The starting design is a 75-residue minibinder that lies against a DUF2288 family protein from Verrucomicrobiaceae, touching it with two helices and the strands and loops between them. All structures and binding outcomes here are computer predictions, not measurements.

Target sequence: MSGPDDDKLRYQMLGDDGLTEEERLKKYTGPVSYDYLLGPLRNGVLVVVHEALDLAEVGMAFIRDDRKRVQAWLDEELLVKADEETFEKREGPEAYTAVVVSPFVLVR

Starting design: QSLKKLLQASKIAFKAQAEIGYKKYGSKLVPFSLSGEIIIFKKGKDENGKEISEEEFEEISKKTIERRKKIIELL

Folding the sequences together gives this model.
Amino acid sequence: MSGPDDDKLRYQMLGDDGLTEEERLKKYTGPVSYDYLLGPLRNGVLVVVHEALDLAEVGMAFIRDDRKRVQAWLDEELLVKADEETFEKREGPEAYTAVVVSPFVLVR
Amino acid sequence: QSLKKLLQASKIAFKAQAEIGYKKYGSKLVPFSLSGEIIIFKKGKDENGKEISEEEFEEISKKTIERRKKIIELL
């Protein structure tokens, strides 16, 4: 082991990679374990996305601060802010699919 | 304070995104903001990236929170 990689993050601003915002969103959607979701869950920024919705479409609405679309999904309970007491724990390193649109983590 | 909690939540969300990127791309750098702001792991350098301080990261996070204030009010 070369050192404690998980203890410290280095921050780097990347230049234009030629991708659209939607392409970048999809590029950084991926599998995570429950452990990676604990922080967002405890801080009230984990949002569960119903299987009927396209995760990329929801992510784009968050990117654009699209209040009307997000309100409609909340009203229909297609988006739900996760609650630590009711959030279903699943085992395994790829138990969830997530994408980050800061400060939120979108998961299913 | 509300802003302080949101900044902490933003840092936590960015760490989660870095973990996703690390798992998918190994040591490659991973954007953590989809509006052109990017987080990386300590491993996985990008030769084209500009390293920023933690203070610069916090400034970017504040701007990101402002850009999403309507949705933040809903949630």

On the binder's first helix, Gln17 meets target Val100, and Ile20 rests on target Gly30 and Val32. The binder's middle section follows a target loop from Leu9 to Leu14. At the far end, binder Ile71, Ile72, Leu74 and Leu75 cover a largely hydrophobic patch that includes target Phe62, Val70 and Phe104. Each design is made from the running best, initially this one, and compared with it.

Predicted binding with Tyr25Val/Glu73Pro holds. Binder Tyr25 lies against target Lys27 and hydrogen bonds to its backbone, and the short, nonpolar valine does neither. Binder Glu73 only grazes target Arg67, so proline has little contact to lose. New contacts elsewhere, such as binder Phe32 on target Tyr28, may compensate. The starting design stays.

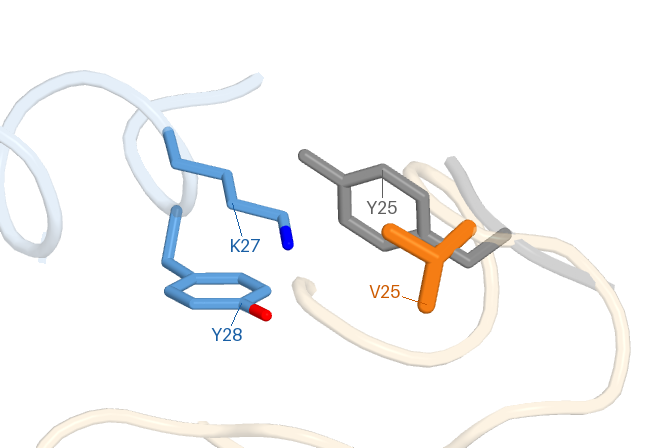
Tyr25Val beside target Lys27 and Tyr28, with the old side chain gray, the new one orange and target residues blue. Only one of the repeated predictions is pictured each time, with dashes for its possible hydrogen bonds; the text follows the consensus of the predictions, so the two can differ.

In a word, the prediction for Leu29Glu is neutral. The leucine, in a binder loop, merely brushes target Gln12 and Tyr28, and glutamate finds no lasting partner. The position seems peripheral enough to accept a charge, and the substitution is not kept.

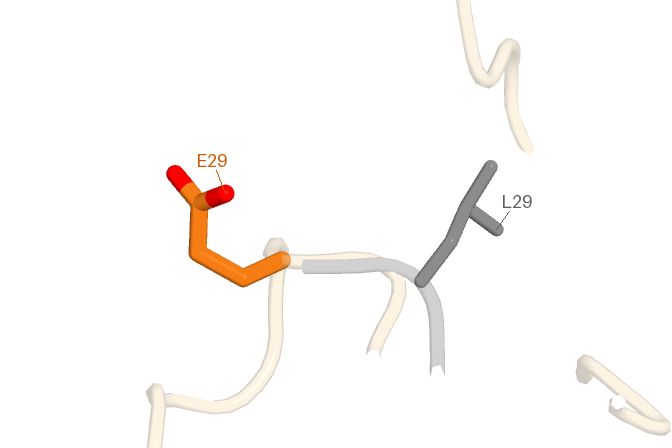
Leu29Glu, with the old binder laid onto the new pose and no target residue near enough to draw.

Leu34Glu/Phe57Ala, placed in the running best, leaves modelled binding where it was. Binder loop position 34 has no stable contact either way, and alanine at 57, in the second helix, still touches target Tyr11. The aromatic ring appears dispensable in this setting, but neither change is adopted.

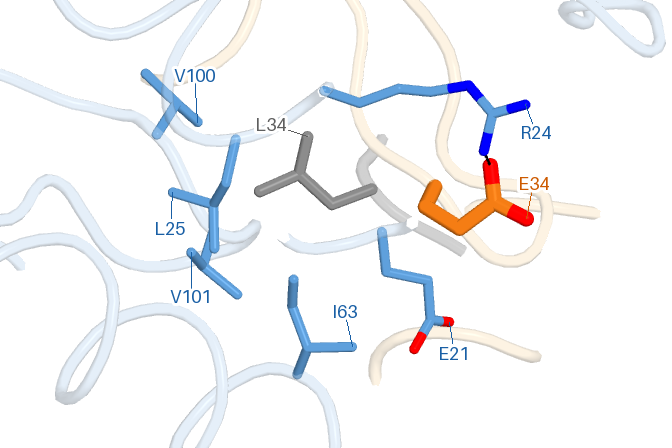
Leu34Glu with target residues including Arg24, Leu25, Ile63 and Val101.

Predicted affinity after Ile12Glu is improved. On the first helix, glutamate lies against target Gly39 just as isoleucine does, while farther along binder Glu19 gains a hydrogen bond to target Tyr36. Glutamate may suit this site because its methylene groups can pack while its charged tip stays in water. This design becomes the running best.

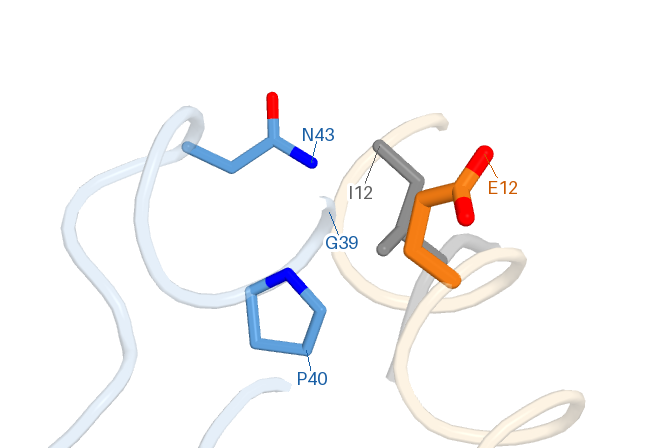
Ile12Glu beside target Gly39, Pro40 and Asn43.

Binding after Ala13Phe is reduced, as computed. The alanine, also on the first helix, sits at the edge of contact with target Val100, Pro103 and Val105. Phenylalanine reaches target Pro40, Val100 and Val105, but the binder shifts: its Ala9 leaves target Val45, its Glu12 leaves target Gly39, and its Ser10 loses a hydrogen bond to target Ser102. The ring probably needs more room than the site offers, and alanine stays.

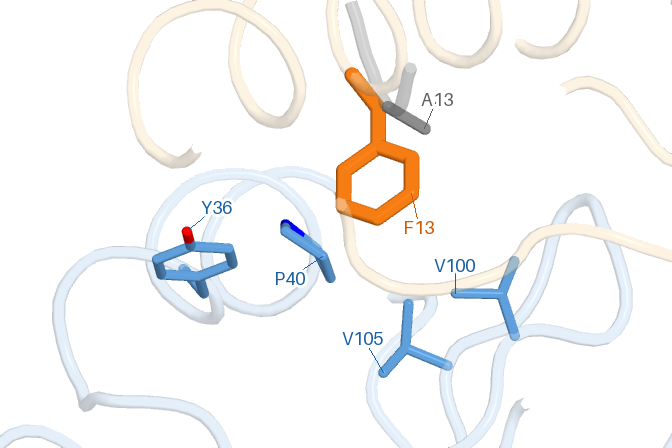
Ala13Phe with target Tyr36, Pro40, Val100 and Val105, the old binder laid onto the new pose.

With Pro31Ala, the design is expected to rank below the running best as a binder. Proline, in the binder's first strand, presses against target Leu14 and Tyr28, whereas alanine holds on to neither. Losing this nonpolar packing plausibly explains the decline, and the substitution is dropped.

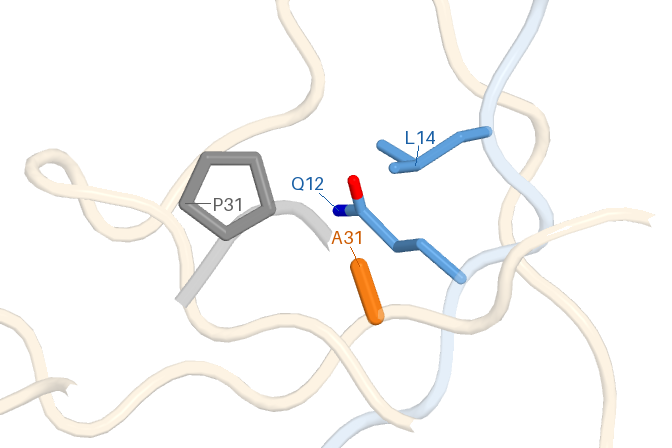
Pro31Ala with target Gln12 and Leu14, the old binder laid onto the new pose.

Predicted binding with Gly21Met/Phe32Lys improves. Methionine gives the first helix a flexible, nonpolar side chain against target Tyr28, where glycine offers none. In the first strand, phenylalanine's packing on target Arg24 and Tyr28 gives way to a hydrogen bond from the lysine's backbone to that same tyrosine. Either change could be responsible, and both join Glu12 in the running best.

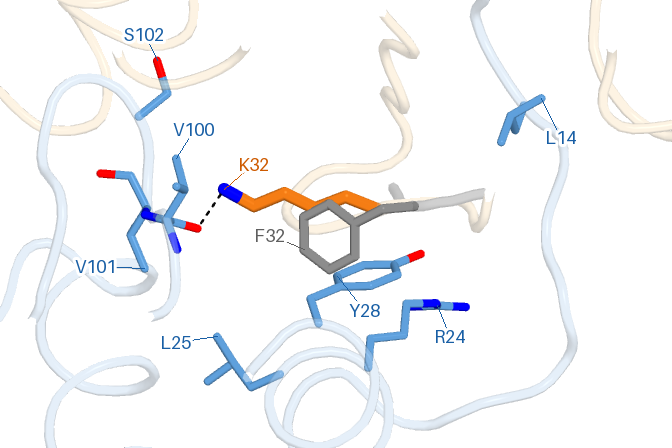
Phe32Lys with target residues including Arg24, Leu25 and Tyr28.

Put briefly, the prediction for Gln17Thr is far worse. Glutamine reaches from the first helix to hydrogen bond with the backbone of target Tyr28 while lying against target Val100. Threonine loses the bond and scarcely reaches the valine, and binder Tyr25 also loses its bond to target Lys27. A short, branched side chain apparently cannot span the gap, so glutamine remains.

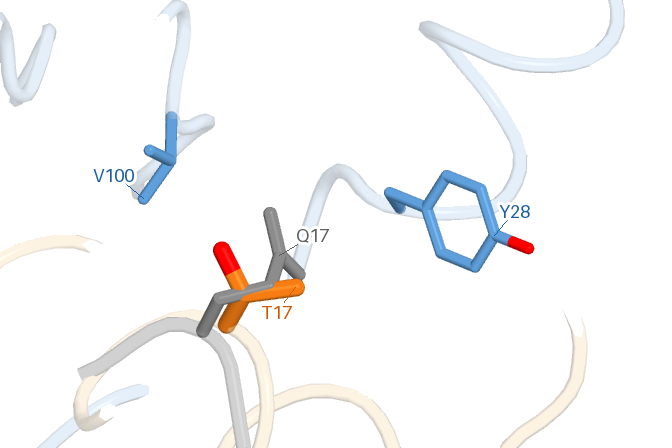
Gln17Thr beside target Tyr28 and Val100.

Ile20Thr/Phe57Val, introduced into the running best, shifts modelled binding sharply for the worse. Binder Ile20 covers Gly30, Val32 and Ala98 on the target's strands, but the smaller, polar threonine keeps only Gly30. Binder position 57 still meets target Tyr11 and tolerated alanine earlier, so suspicion falls on position 20, although the pair does not isolate it. Both are discarded.

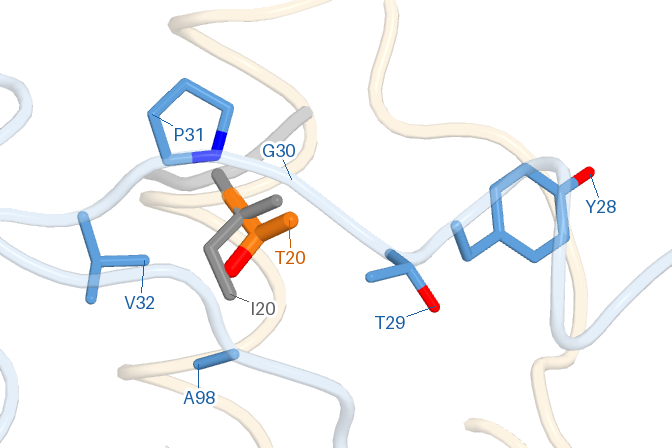
Ile20Thr with target residues including Gly30, Val32 and Ala98.

Computed affinity after Glu37Gln/Leu74Phe is unchanged. Binder loop position 37 goes from no lasting contact to a faint one with target Met13. At the end of the second helix, phenylalanine keeps leucine's contacts with the target's Arg67, Gln71 and Leu74 but misses Val70. Either hydrophobic side chain seems to serve, and the running best stands.

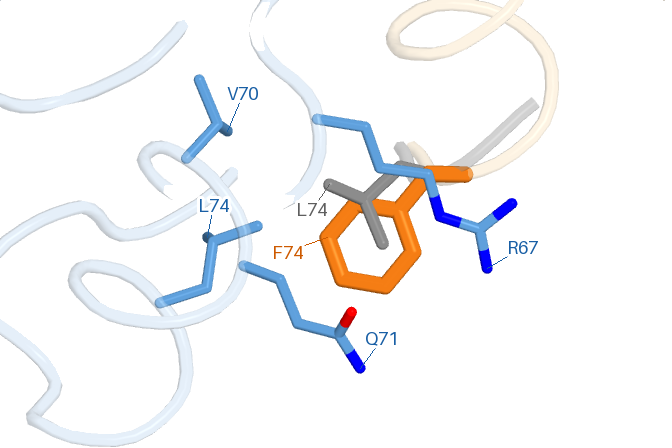
Binder Leu74Phe against target Arg67, Val70, Gln71 and Leu74.

Binding after Ile20Leu/Ile40Arg is predicted to be greatly reduced. Leucine retains target Gly30 and Val32 but loses Ala98. Arginine, in the binder's second strand, preserves the backbone pairing with target Gln12, adds a side-chain hydrogen bond to it and reaches target Leu14. Meanwhile binder Glu19 and Lys24 lose hydrogen bonds to target Tyr36 and Lys26, respectively. Leucine's different branching may unsettle the first helix, though arginine could share the blame. Neither is kept.

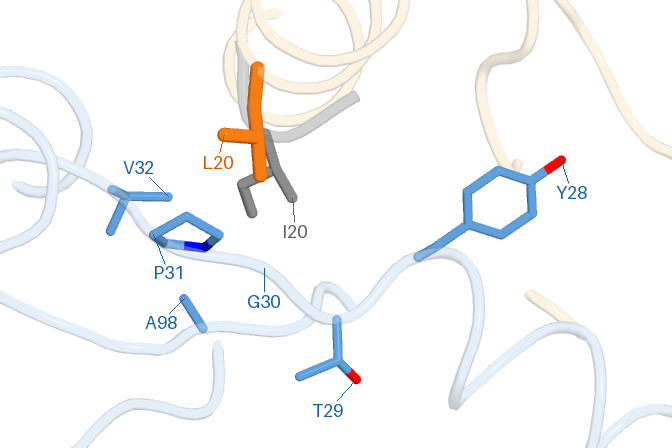
Ile20Leu with target residues including Gly30, Val32 and Ala98.

With Glu19Ile/Ile38Tyr, the design is expected to bind less well than the running best. Isoleucine on the first helix still touches target Tyr36 but cannot hydrogen bond to it as glutamate does. Tyrosine turns a marginal loop contact into packing on target Met13, which binder Ile60 then loses. The net cost may be the missing hydrogen bond, and the pair is set aside.

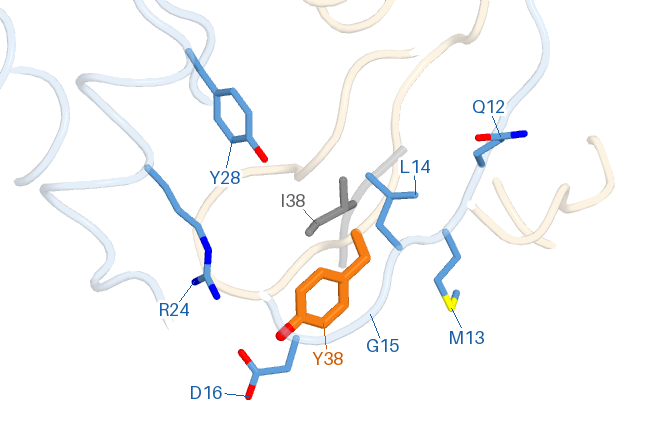
Ile38Tyr with target residues including Gln12, Met13 and Leu14.

Modelled binding with Glu12Gln/Gln17Trp worsens. Glutamine at 12 keeps target Gly39 and adds Pro40, but lacks glutamate's charge. Tryptophan at 17 lies against target Tyr28 and Val100 without the former hydrogen bond to the Tyr28 backbone. Extra packing apparently fails to repay the lost charge, the lost bond or both, and neither change goes forward.

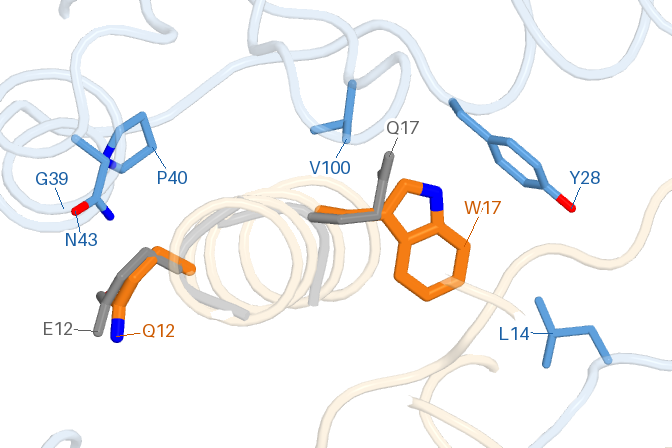
Glu12Gln/Gln17Trp with target residues including Tyr28, Gly39, Pro40 and Val100.

The one-word forecast for Ile38Leu/Lys43Asn is neutral. In the binder's loops, leucine settles on target Leu14 where isoleucine only skims Gln12 and Met13, and asparagine gives up a glancing contact with target Lys8. Binder Lys45 also comes near the like-charged target Arg10, perhaps offsetting any gain. The running best is retained.

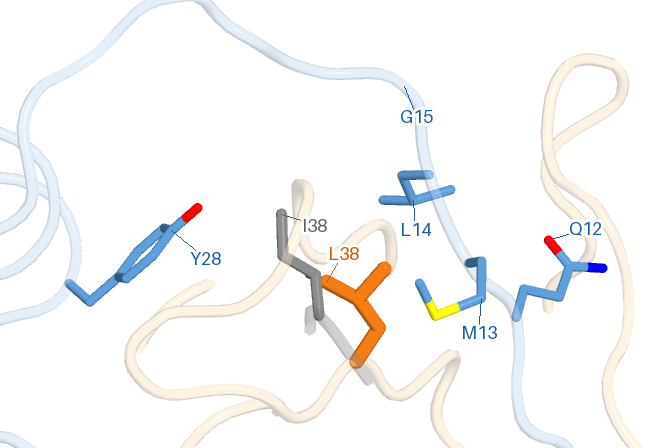
Ile38Leu with target residues including Gln12, Met13 and Leu14.

Pro31Lys/Leu34Ser, placed in the running best, shifts predicted binding favorably. Binder Pro31 by now only grazes the target, so replacing it may cost less than before, though lysine makes no stable contact. Binder Leu34 has come to rest on target Leu25, Ile63 and Val101, and serine trades these for a light touch on target Asp7. Binder Glu12 gains target Pro40, but the contacts do not really explain the improvement. Both substitutions are carried forward.

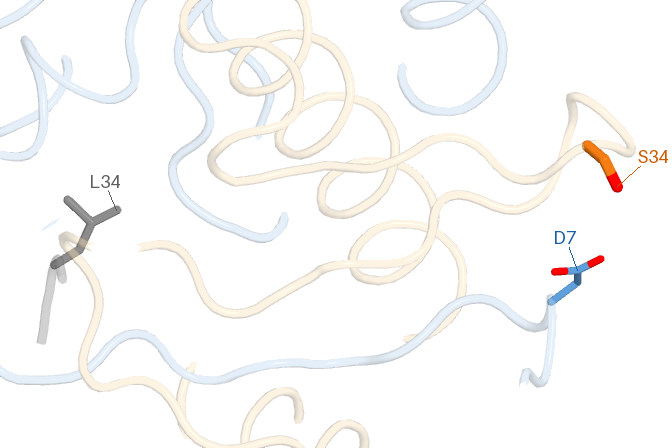
Leu34Ser with target Asp7, the old binder laid onto the new pose.

Expected affinity after Ile20Trp/Tyr25Gln is much reduced. Tryptophan spreads over target Tyr28, Thr29, Gly30 and Tyr36 and hydrogen bonds to the backbone of target Pro31, but leaves Val32 and Ala98. Glutamine loses tyrosine's bond to target Lys27. The pose moves, taking binder Glu12 off target Gly39 and Pro40, which suggests that the bulky indole displaces the helix. The pair is not adopted.

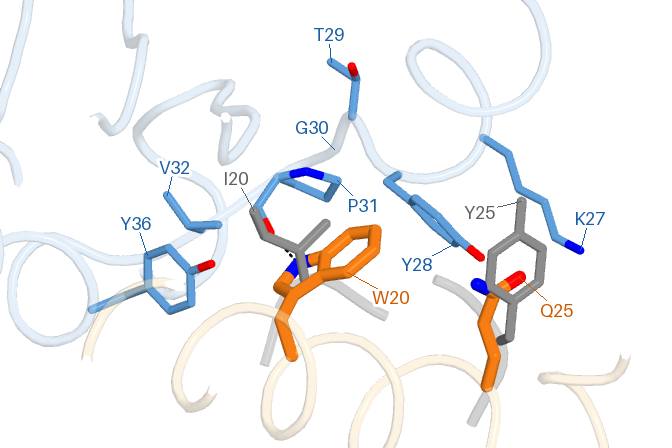
Ile20Trp/Tyr25Gln with target Lys27 through Val32 and Tyr36.

Binding after Glu37Val/Lys70Asn is, by prediction, unchanged. Binder position 37 has no firm contact before or after. In the second helix, position 70 hydrogen bonds to target Asp65 and Arg67 through its backbone, which probably makes the side chain replaceable. Asparagine adds its own bond to target Asp65 but stops packing on Arg67. The running best stays.

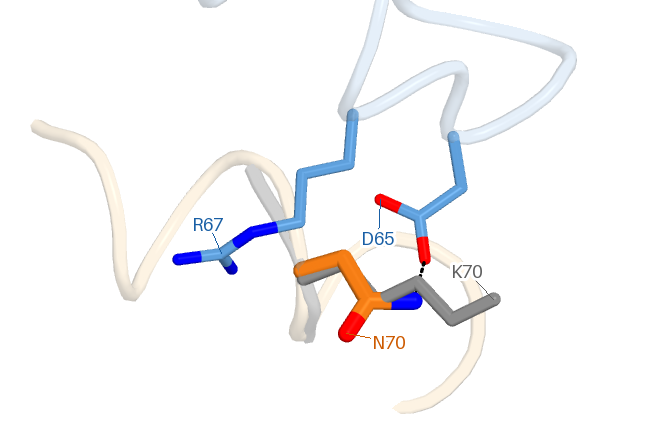
Lys70Asn beside target Asp65 and Arg67.

The best design overall carries Ile12Glu/Gly21Met/Pro31Lys/Phe32Lys/Leu34Ser. It is predicted to bind far better than the start, and its interface is modelled with confidence.

Final design: QSLKKLLQASKEAFKAQAEIMYKKYGSKLVKKSSSGEIIIFKKGKDENGKEISEEEFEEISKKTIERRKKIIELL

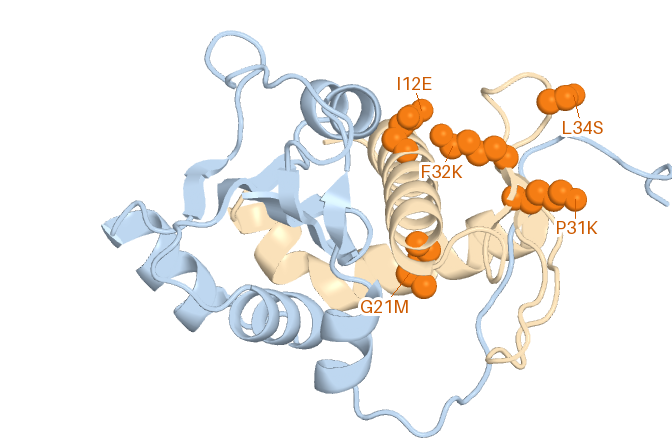
The final complex, with the target pale blue, the binder pale orange and side chains that differ from the start as orange spheres.

Against this target, the predictions favor a closely fitted first helix. Binder position 20 does best as isoleucine, covering target Gly30, Val32 and Ala98. Every design that replaces it fares far worse, although each also carries a second substitution. The predictions also prefer a small residue at binder position 13, a long, polar glutamine at 17 beside target Val100, and glutamate at 12 beside target Gly39. Evidence from paired substitutions supports binder Glu19 bonded to target Tyr36, binder Met21 on target Tyr28 together with binder Lys32, and the binder's polar Lys31 and Ser34.

Elsewhere, the modelled interface rests on backbone pairing of binder Lys50 and Ile52 with target Met13 and Tyr11, a salt bridge from binder Glu51 to target Arg10, and hydrophobic binder Ile71, Ile72 and Leu75 around target Phe104, though no design tests these. Binder positions 29, 37, 70 and 74 accept the alternatives tried. The changes to avoid are large rings at binder positions 13 and 20, a shortened side chain at 17, and any added contact that comes at the price of unseating the first helix.